The site on this carboxymuconolactone decarboxylase family protein from Geobacter sp. FeAm09 posed a mixed chemical problem: its helices and loops set charged and polar side chains beside nonpolar patches and exposed backbone, and a nanobody had to accommodate them all. Every structure and every effect on binding below was a computational prediction, not a measurement.

Target sequence: MLPEQQQKAFGEFYDTVRENRILDPKTTLLLHLGAAMAFGCSPCMEYYLGQVEGAGITAEEIGAVQGVVMAVAAGKVNAQLGEVQRRMRKERKASMNETLT

Starting nanobody: QVQLQESGGGLVQAGGSLRLSCAASGNLSNIFLTGWYRQAPGKEREFVAGIFHNGYTNYADSVKGRFTISRDNAKNTVYLQMNSLKPEDTAVYYCAVIKYPRGKPGEYYDYWGQGTQVTVSS

Modelled complex:
């Protein structure tokens, strides 16, 4: 559990994020839901889904948020393979250079 | 605590108009959303219209262009102007607010009125 001063600061931070003056409240709720999906937090998703539905956000709009999160997750997997293959090629090149010395 | 009192319901012929009122009292700080919801017999309660703390509004597709939500901050009252009423608008209409307790992430409270009957005859 955070120390008391840090708990207070966290609560204040959360309040200002939820009630930001930059994005409309509907967009902010949808972003919160999307972040909850991306981090895999079921309690967070339950919390935001209740508010999203109560604000009249449609199942179609919720599905669009889910689609964005899934696209990012799929992109991450795709990029991981390329990164690993590139690293392996660098290691093989370094080993060959060491052998030729 | 928030107390909500709806008024303005009644019987109206199709094509007619009604104006619902939701008067709020009690602790009115930190209200995030005030909304109108309706429930017809044997059906689930559904969202009709909502007004956020900053004035942004949202409407169910079934009522867009016919219903208008507005707020009078001086009277702590939210209104639903219902025009071009149809028999399928017949329901009990509820007013509700959502509040966020300050400094308590992951918590929210909703408060509900008792409802007002709207009946639209064909």
């Amino acid at each position: 559990m955070l120390p008391e001063q840090q708990q207070k600061a966290f609560g204040e931070f959360y309040d200002t994020v939820r009630e930001n003056r930059i994005l409309d409240p509907k967009t902010t709720l949808l972003l919160h839901l999307g972040a909850a999906m991306a981090f895999g937090c079921s309690p967070c998703m339950e919390y935001y889904l209740g508010q999203v539905e109560g604000a009249g956000i449609t199942a179609e709009e919720i599905g669009a948020v889910q689609g964005v999160v899934m696209a990012v997750a799929a992109g991450k997997v795709n990029a991981q393979l390329g990164e690993v293959q590139r690293r392996m090629r660098k290691e093989r090149k370094a080993s060959m250079n060491e052998t030729l010395t | 605590q928030v107390q909500l009192q709806e008024s303005g319901g009644g019987l109206v012929q199709a094509g007619g108009s009604l104006r619902l009122s939701c008067a709020a009292s009690g602790n009115l700080s930190n209200i995030f959303l005030t909304g109108w919801y309706r429930q017809a017999p044997g059906k689930e309660r559904e969202f009709v219209a909502g007004i956020f703390h900053n004035g942004y509004t949202n409407y169910a597709d079934s009522v867009k262009g016919r219903f208008t939500i507005s707020r009078d901050n001086a009277k702590n009252t939210v209104y639903l102007q219902m025009n071009s009423l149809k028999p399928e608008d017949t329901a009990v209409y509820y007013c509700a607010v959502i509040k966020y307790p300050r400094g308590k992430p992951g918590e929210y409270y909703d408060y509900w009125g008792q409802g007002t009957q709207v009946t639209v005859s064909s």

Numbering runs sequentially along each chain, not by an antibody scheme. Replacements always refer to the binder, and each variant was built from and compared with the best design so far, called the working design.

The first variant was Tyr100→Trp + Tyr108→Ser, in CDR3. Tyr100 had rested against the target's Arg18 and hydrogen-bonded to Gln51, while Tyr108 lay on Tyr47 and Gln51. Introducing the pair sharply lowered predicted affinity. No reliable binding arrangement emerged, so neither replacement could be blamed individually.

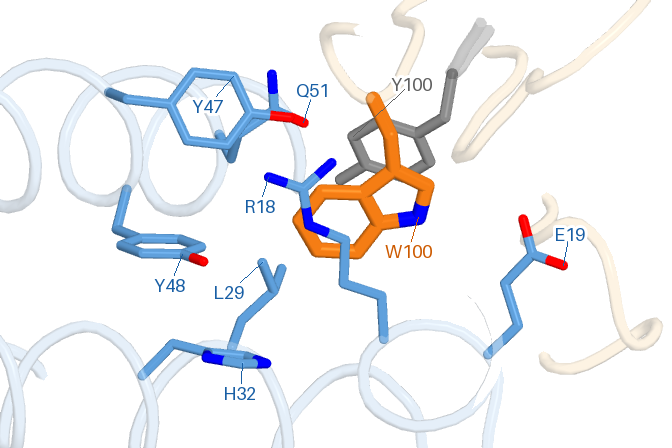
Tyr100→Trp near target Arg18, Tyr47 and Gln51, with the old side chain gray, the new one orange and target residues blue. In every panel, a dashed line is a polar contact in that particular model; a bond that most other predictions lack is treated as absent in the text.

Next came Leu33→Phe + His53→Tyr. Leu33 in CDR1 had contacted the target's Ala55, and His53 in CDR2 only grazed Pro25. With both replacements, modelled engagement was greatly enhanced, and this became the working design. Phe33 stayed on Ala55, while Tyr53 spread across the target's Glu19, Arg21 and Pro25. The larger rings probably covered more surface, though their shares of the gain were not separated.

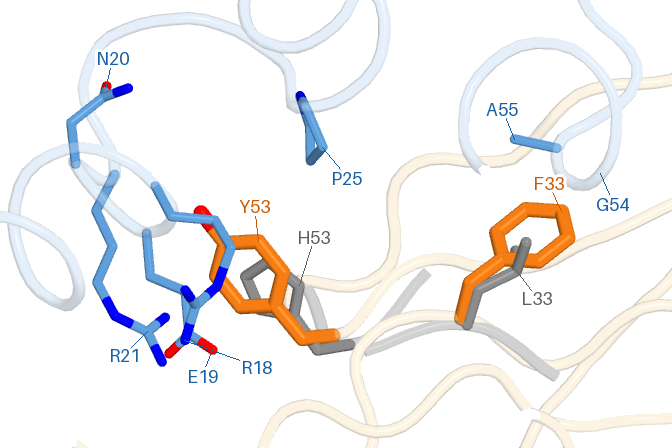
Leu33→Phe + His53→Tyr with target Glu19, Arg21, Pro25 and Ala55.

Tyr53→Phe + Gly103→Arg altered that tyrosine and a CDR3 glycine whose backbone hydrogen-bonded to the target's Asp15. The variant looked like a large step backward in the predictions. Phe53 kept the same partners, but Arg103 found no stable contact and its backbone bond was gone. That suggested the glycine replacement was the costlier one, without proving it.

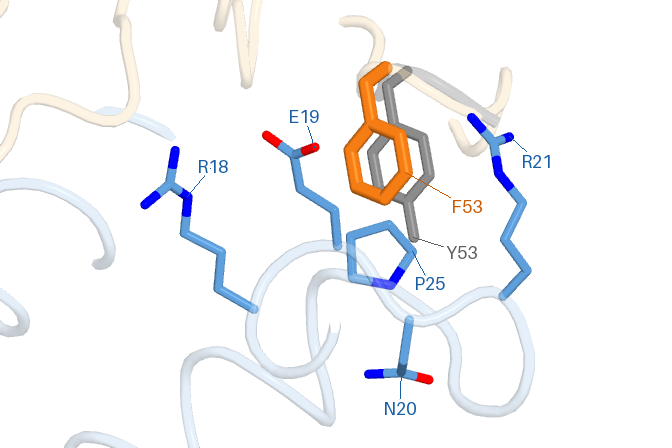
Tyr53→Phe with target Glu19, Arg21 and Pro25.

Tyr108→Gln replaced only the ring lying on the target's Tyr47 and Gln51. It was flagged for a large possible affinity loss. Gln108 made no lasting contact, and the binder's Tyr100 lost its hydrogen bond to Gln51. A flexible amide apparently could not substitute for a broad aromatic face against this helix.

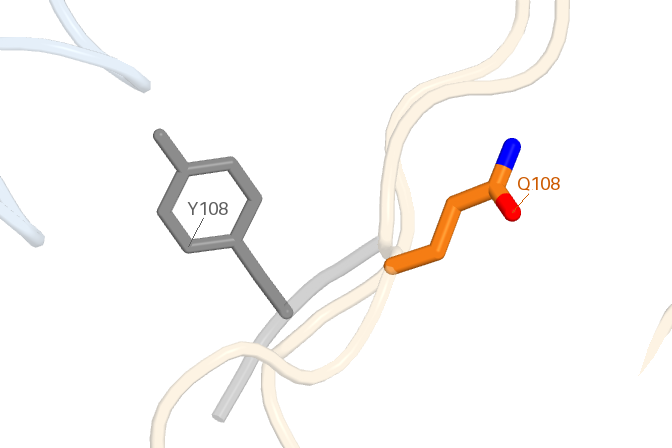
Tyr108→Gln, with the old binder overlaid on the new pose and no target residue close enough to draw.

Phe52→Tyr + Tyr56→Phe moved a hydroxyl within CDR2. Phe52 had touched the target's Pro25, Lys26, Leu29 and Ala55, and Tyr56 its Asp24, Pro25 and Lys26. Compared with the working design, the variant showed a loss of predicted affinity. Tyr52 gave up Leu29 and Ala55, and Phe56 gave up Lys26. A hydroxyl may have suited the charged rim better than the nonpolar patch.

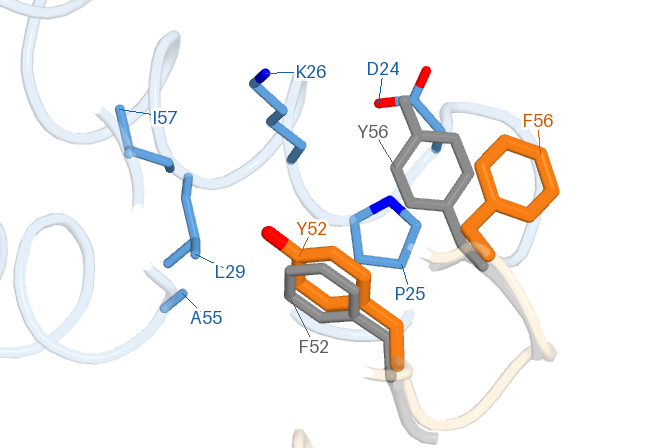
Phe52→Tyr + Tyr56→Phe with target Asp24, Pro25, Lys26, Leu29 and Ala55.

Phe33→Val shortened the side chain resting on the target's Ala55. Computed binding deteriorated. Val33 merely brushed Gly54, and the binder's Phe47 also left Ala55; a new salt bridge from framework Arg45 to the target's Glu53 did not compensate. Valine was probably too short to reach the alanine as leucine and phenylalanine had.

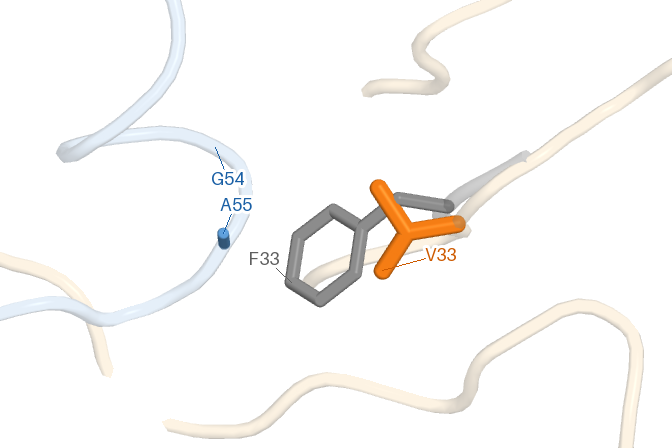
Phe33→Val with target Gly54 and Ala55.

Phe32→Trp + Phe33→Asn changed adjacent CDR1 rings, which had covered the target's Pro25 and Leu29, and its Ala55, respectively. Introducing them lowered predicted affinity steeply. Trp32 kept only Pro25, Asn33 scarcely reached Gly54, and framework Tyr37 lost its hydrogen bond to the Gly54 backbone. Poorer nonpolar coverage at both positions was a plausible cause.

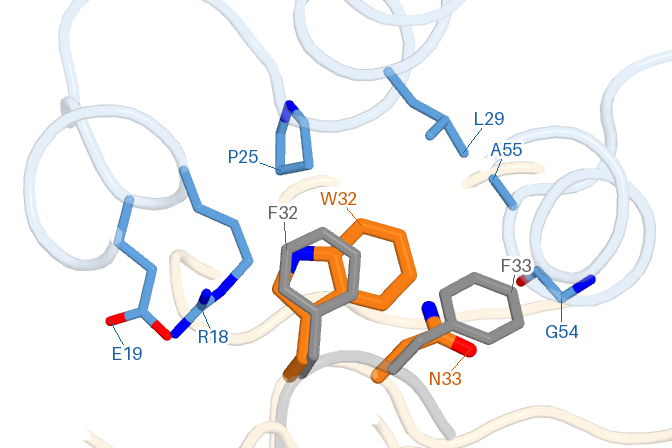
Phe32→Trp + Phe33→Asn with target Pro25, Leu29, Gly54 and Ala55.

Gly103→His + Tyr108→Asn involved the glycine bonded to the target's Asp15 and the ring on its Tyr47 and Gln51. Modelled engagement was severely impaired. His103 leaned on Gly11 and Tyr14 instead of bonding to Asp15, and Asn108 had no consistent partner. Given the glutamine result, losing the ring might alone have been enough.

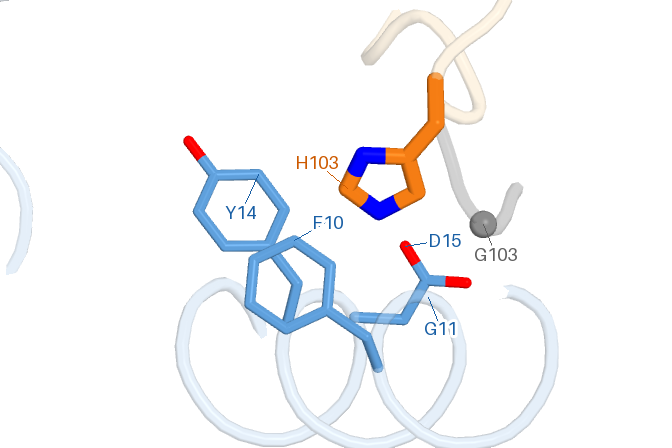
Gly103→His with target Phe10, Gly11, Tyr14 and Asp15, the old binder overlaid on the new pose.

Ile98→Asn replaced a CDR3 residue that had only skimmed the target's Gln51 and Gly54. In the predictions it looked like a wash, and it was not kept. Asn98 held no stable contact, but the isoleucine had presumably contributed little.

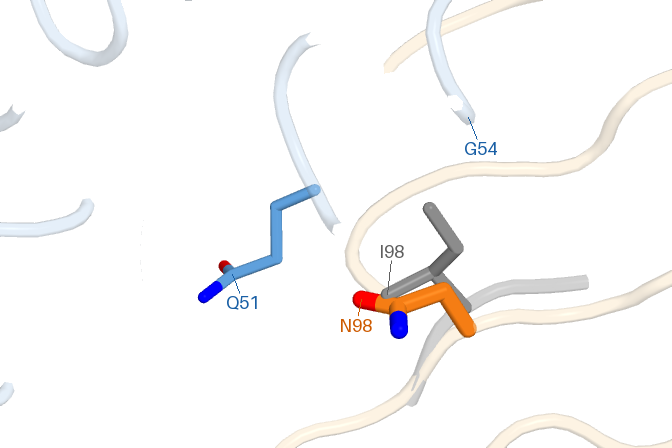
Ile98→Asn with target Gln51 and Gly54.

Phe32→Leu + Gly106→Ala changed the ring on the target's Pro25 and Leu29 and a glycine at the edge of its Tyr47. The pair was flagged for a possible affinity loss. Leu32 retained only Leu29, Ala106 grazed Tyr14 and Tyr47, and the binder's Tyr56 slipped off Asp24 and Pro25. Weaker coverage around the proline may have outweighed new CDR3 backbone bonds to the target's Arg18.

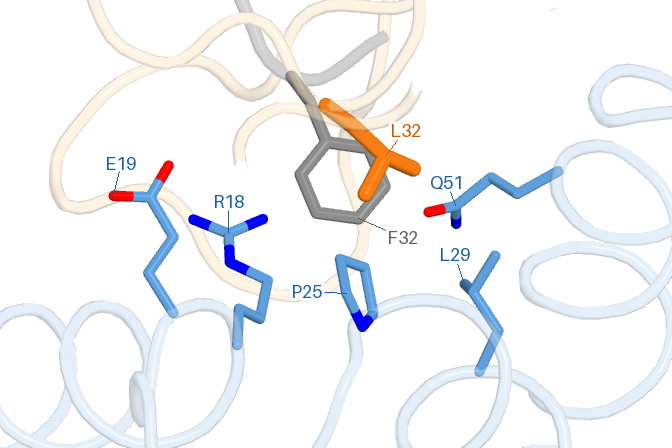
Phe32→Leu with target Arg18, Pro25 and Leu29.

Gly103→His + Tyr108→Ser revisited the backbone link to the target's Asp15 and the ring on its Tyr47 and Gln51. Against the working design, it showed a large loss of computed affinity. His103 touched only Gly11, Ser108 had no steady partner, and the binder's Pro105 left the target's Phe10, Gly11 and Tyr14. Much of the loop's hold seemed to have loosened.

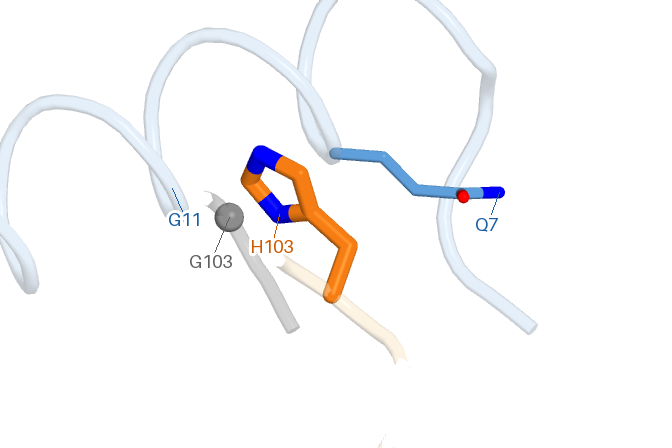
Gly103→His with target Gln7 and Gly11, the old binder overlaid on the new pose.

Tyr100→Ile replaced the residue that lay against the target's Arg18 and hydrogen-bonded to Gln51. Predicted binding improved, and this became the working design. Ile100 kept Arg18 but gave up Gln51, while the binder's Tyr108 gained Gly50 and its Ile98 settled on Gly54. A more compact side chain perhaps let its neighbors sit closer; the hydrogen bond was evidently dispensable here.

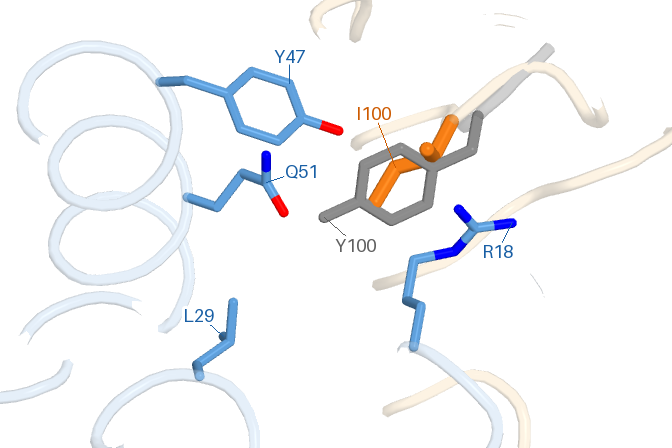
Tyr100→Ile with target Arg18, Leu29, Tyr47 and Gln51.

Phe52→Asp + Ile98→Tyr altered the ring spanning the target's Pro25, Lys26, Leu29 and Ala55 and the isoleucine now on Gly54. Introducing both greatly lowered predicted affinity. The complex had no dependable arrangement. Placing a charge on a largely nonpolar patch was a likely penalty, although crowding by Tyr98 could not be excluded.

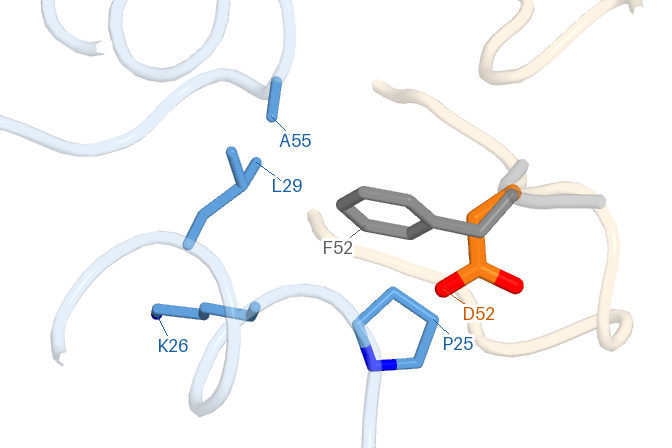
Phe52→Asp with target Pro25, Lys26, Leu29 and Ala55.

Ile98→Met + Gly106→Asp changed the residues on the target's Gly54 and at the fringe of its Tyr47. Modelled engagement was preserved, and the working design stayed unchanged. Met98 added Gln51 and Asp106 remained peripheral, while the binder's Pro105 lost Phe10 and Gly11. Gains and losses may have cancelled.

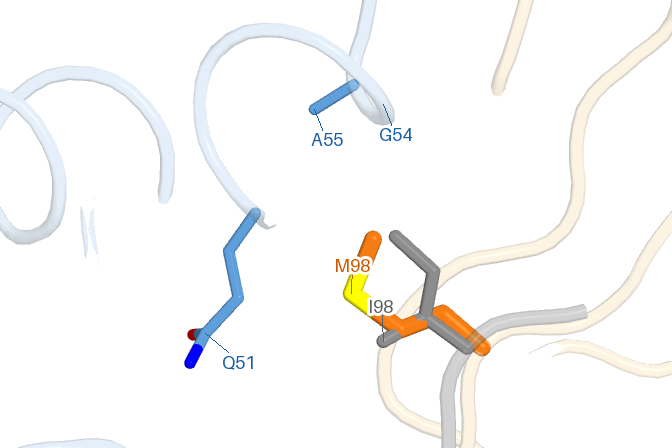
Ile98→Met with target Gln51, Gly54 and Ala55.

Tyr108→Trp enlarged the ring lying on the target's Tyr47, Gly50 and Gln51. It looked about even in the predictions and was not carried forward. Trp108 kept those partners and added a hydrogen bond to the Tyr47 backbone. Together with the smaller replacements, this suggested that the aromatic face was what mattered.

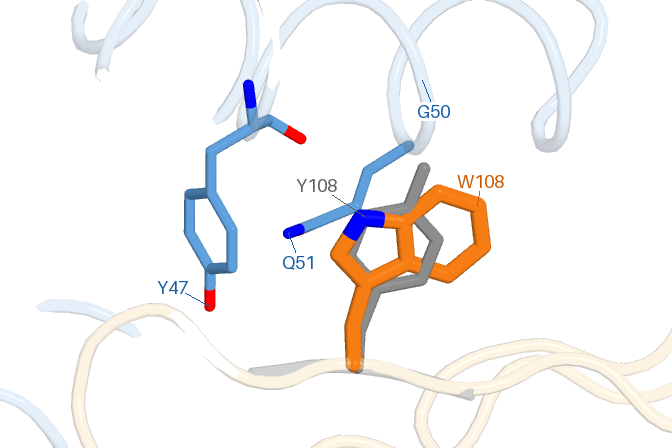
Tyr108→Trp with target Tyr47, Gly50 and Gln51.

Pro101→Tyr replaced a CDR3 residue that had just brushed the target's Asp15. It was flagged for a large possible affinity loss. Tyr101 found no lasting partner, and the binder's Glu107 lost its backbone hydrogen bond to the target's Tyr47. Direct contacts explained little; proline's rigidity may have been holding the loop in shape.

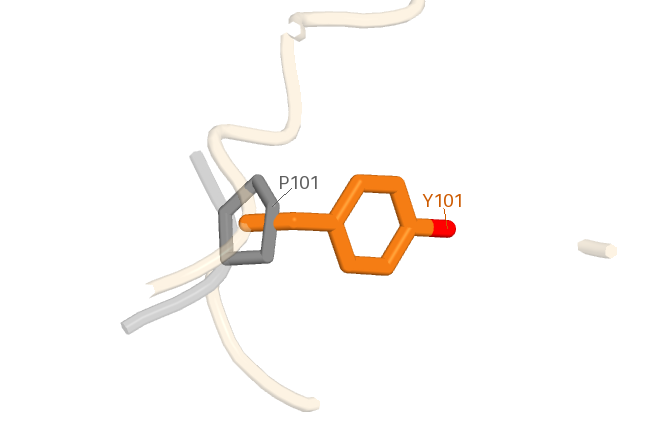
Pro101→Tyr, with no target residue close enough to draw.

The best design overall carried Leu33→Phe + His53→Tyr + Tyr100→Ile. It had a confidently modelled interface and was predicted to bind far better than the starting nanobody.

Final sequence: QVQLQESGGGLVQAGGSLRLSCAASGNLSNIFFTGWYRQAPGKEREFVAGIFYNGYTNYADSVKGRFTISRDNAKNTVYLQMNSLKPEDTAVYYCAVIKIPRGKPGEYYDYWGQGTQVTVSS

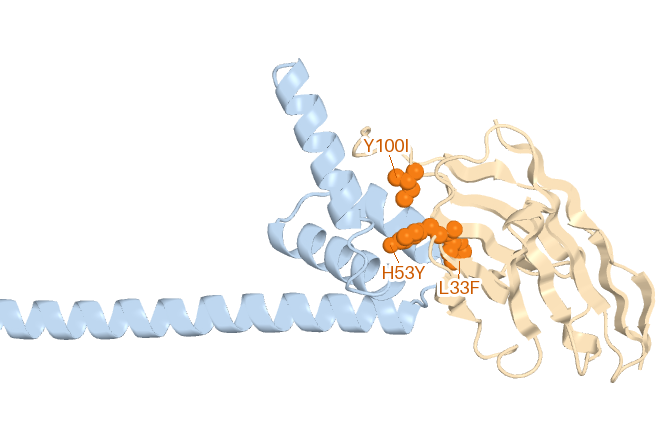
The final complex, with the target pale blue, the binder pale orange and side chains that differ from the start as orange spheres.

For this target, the predictions favored aromatic coverage of Pro25, Leu29 and Ala55, supplied by binder Phe32, Phe33 and Phe52, with Tyr53 and Tyr56 along the charged rim. They favored tyrosine or tryptophan at binder position 108 against the target's Tyr47, Gly50 and Gln51, and isoleucine over tyrosine at 100 beside Arg18. Binder Tyr37 and Asn58, which bonded to the target's Gly54–Gly56 backbone, and Arg102, salt-bridged to Asp15, were never varied. Positions 98 and 106 tolerated some change. The predictions argued against short side chains at 33, nonaromatic polar ones at 108 and tyrosine in place of Pro101. On the evidence of paired replacements only, they also discouraged polar groups at 52 and bulk in place of Gly103.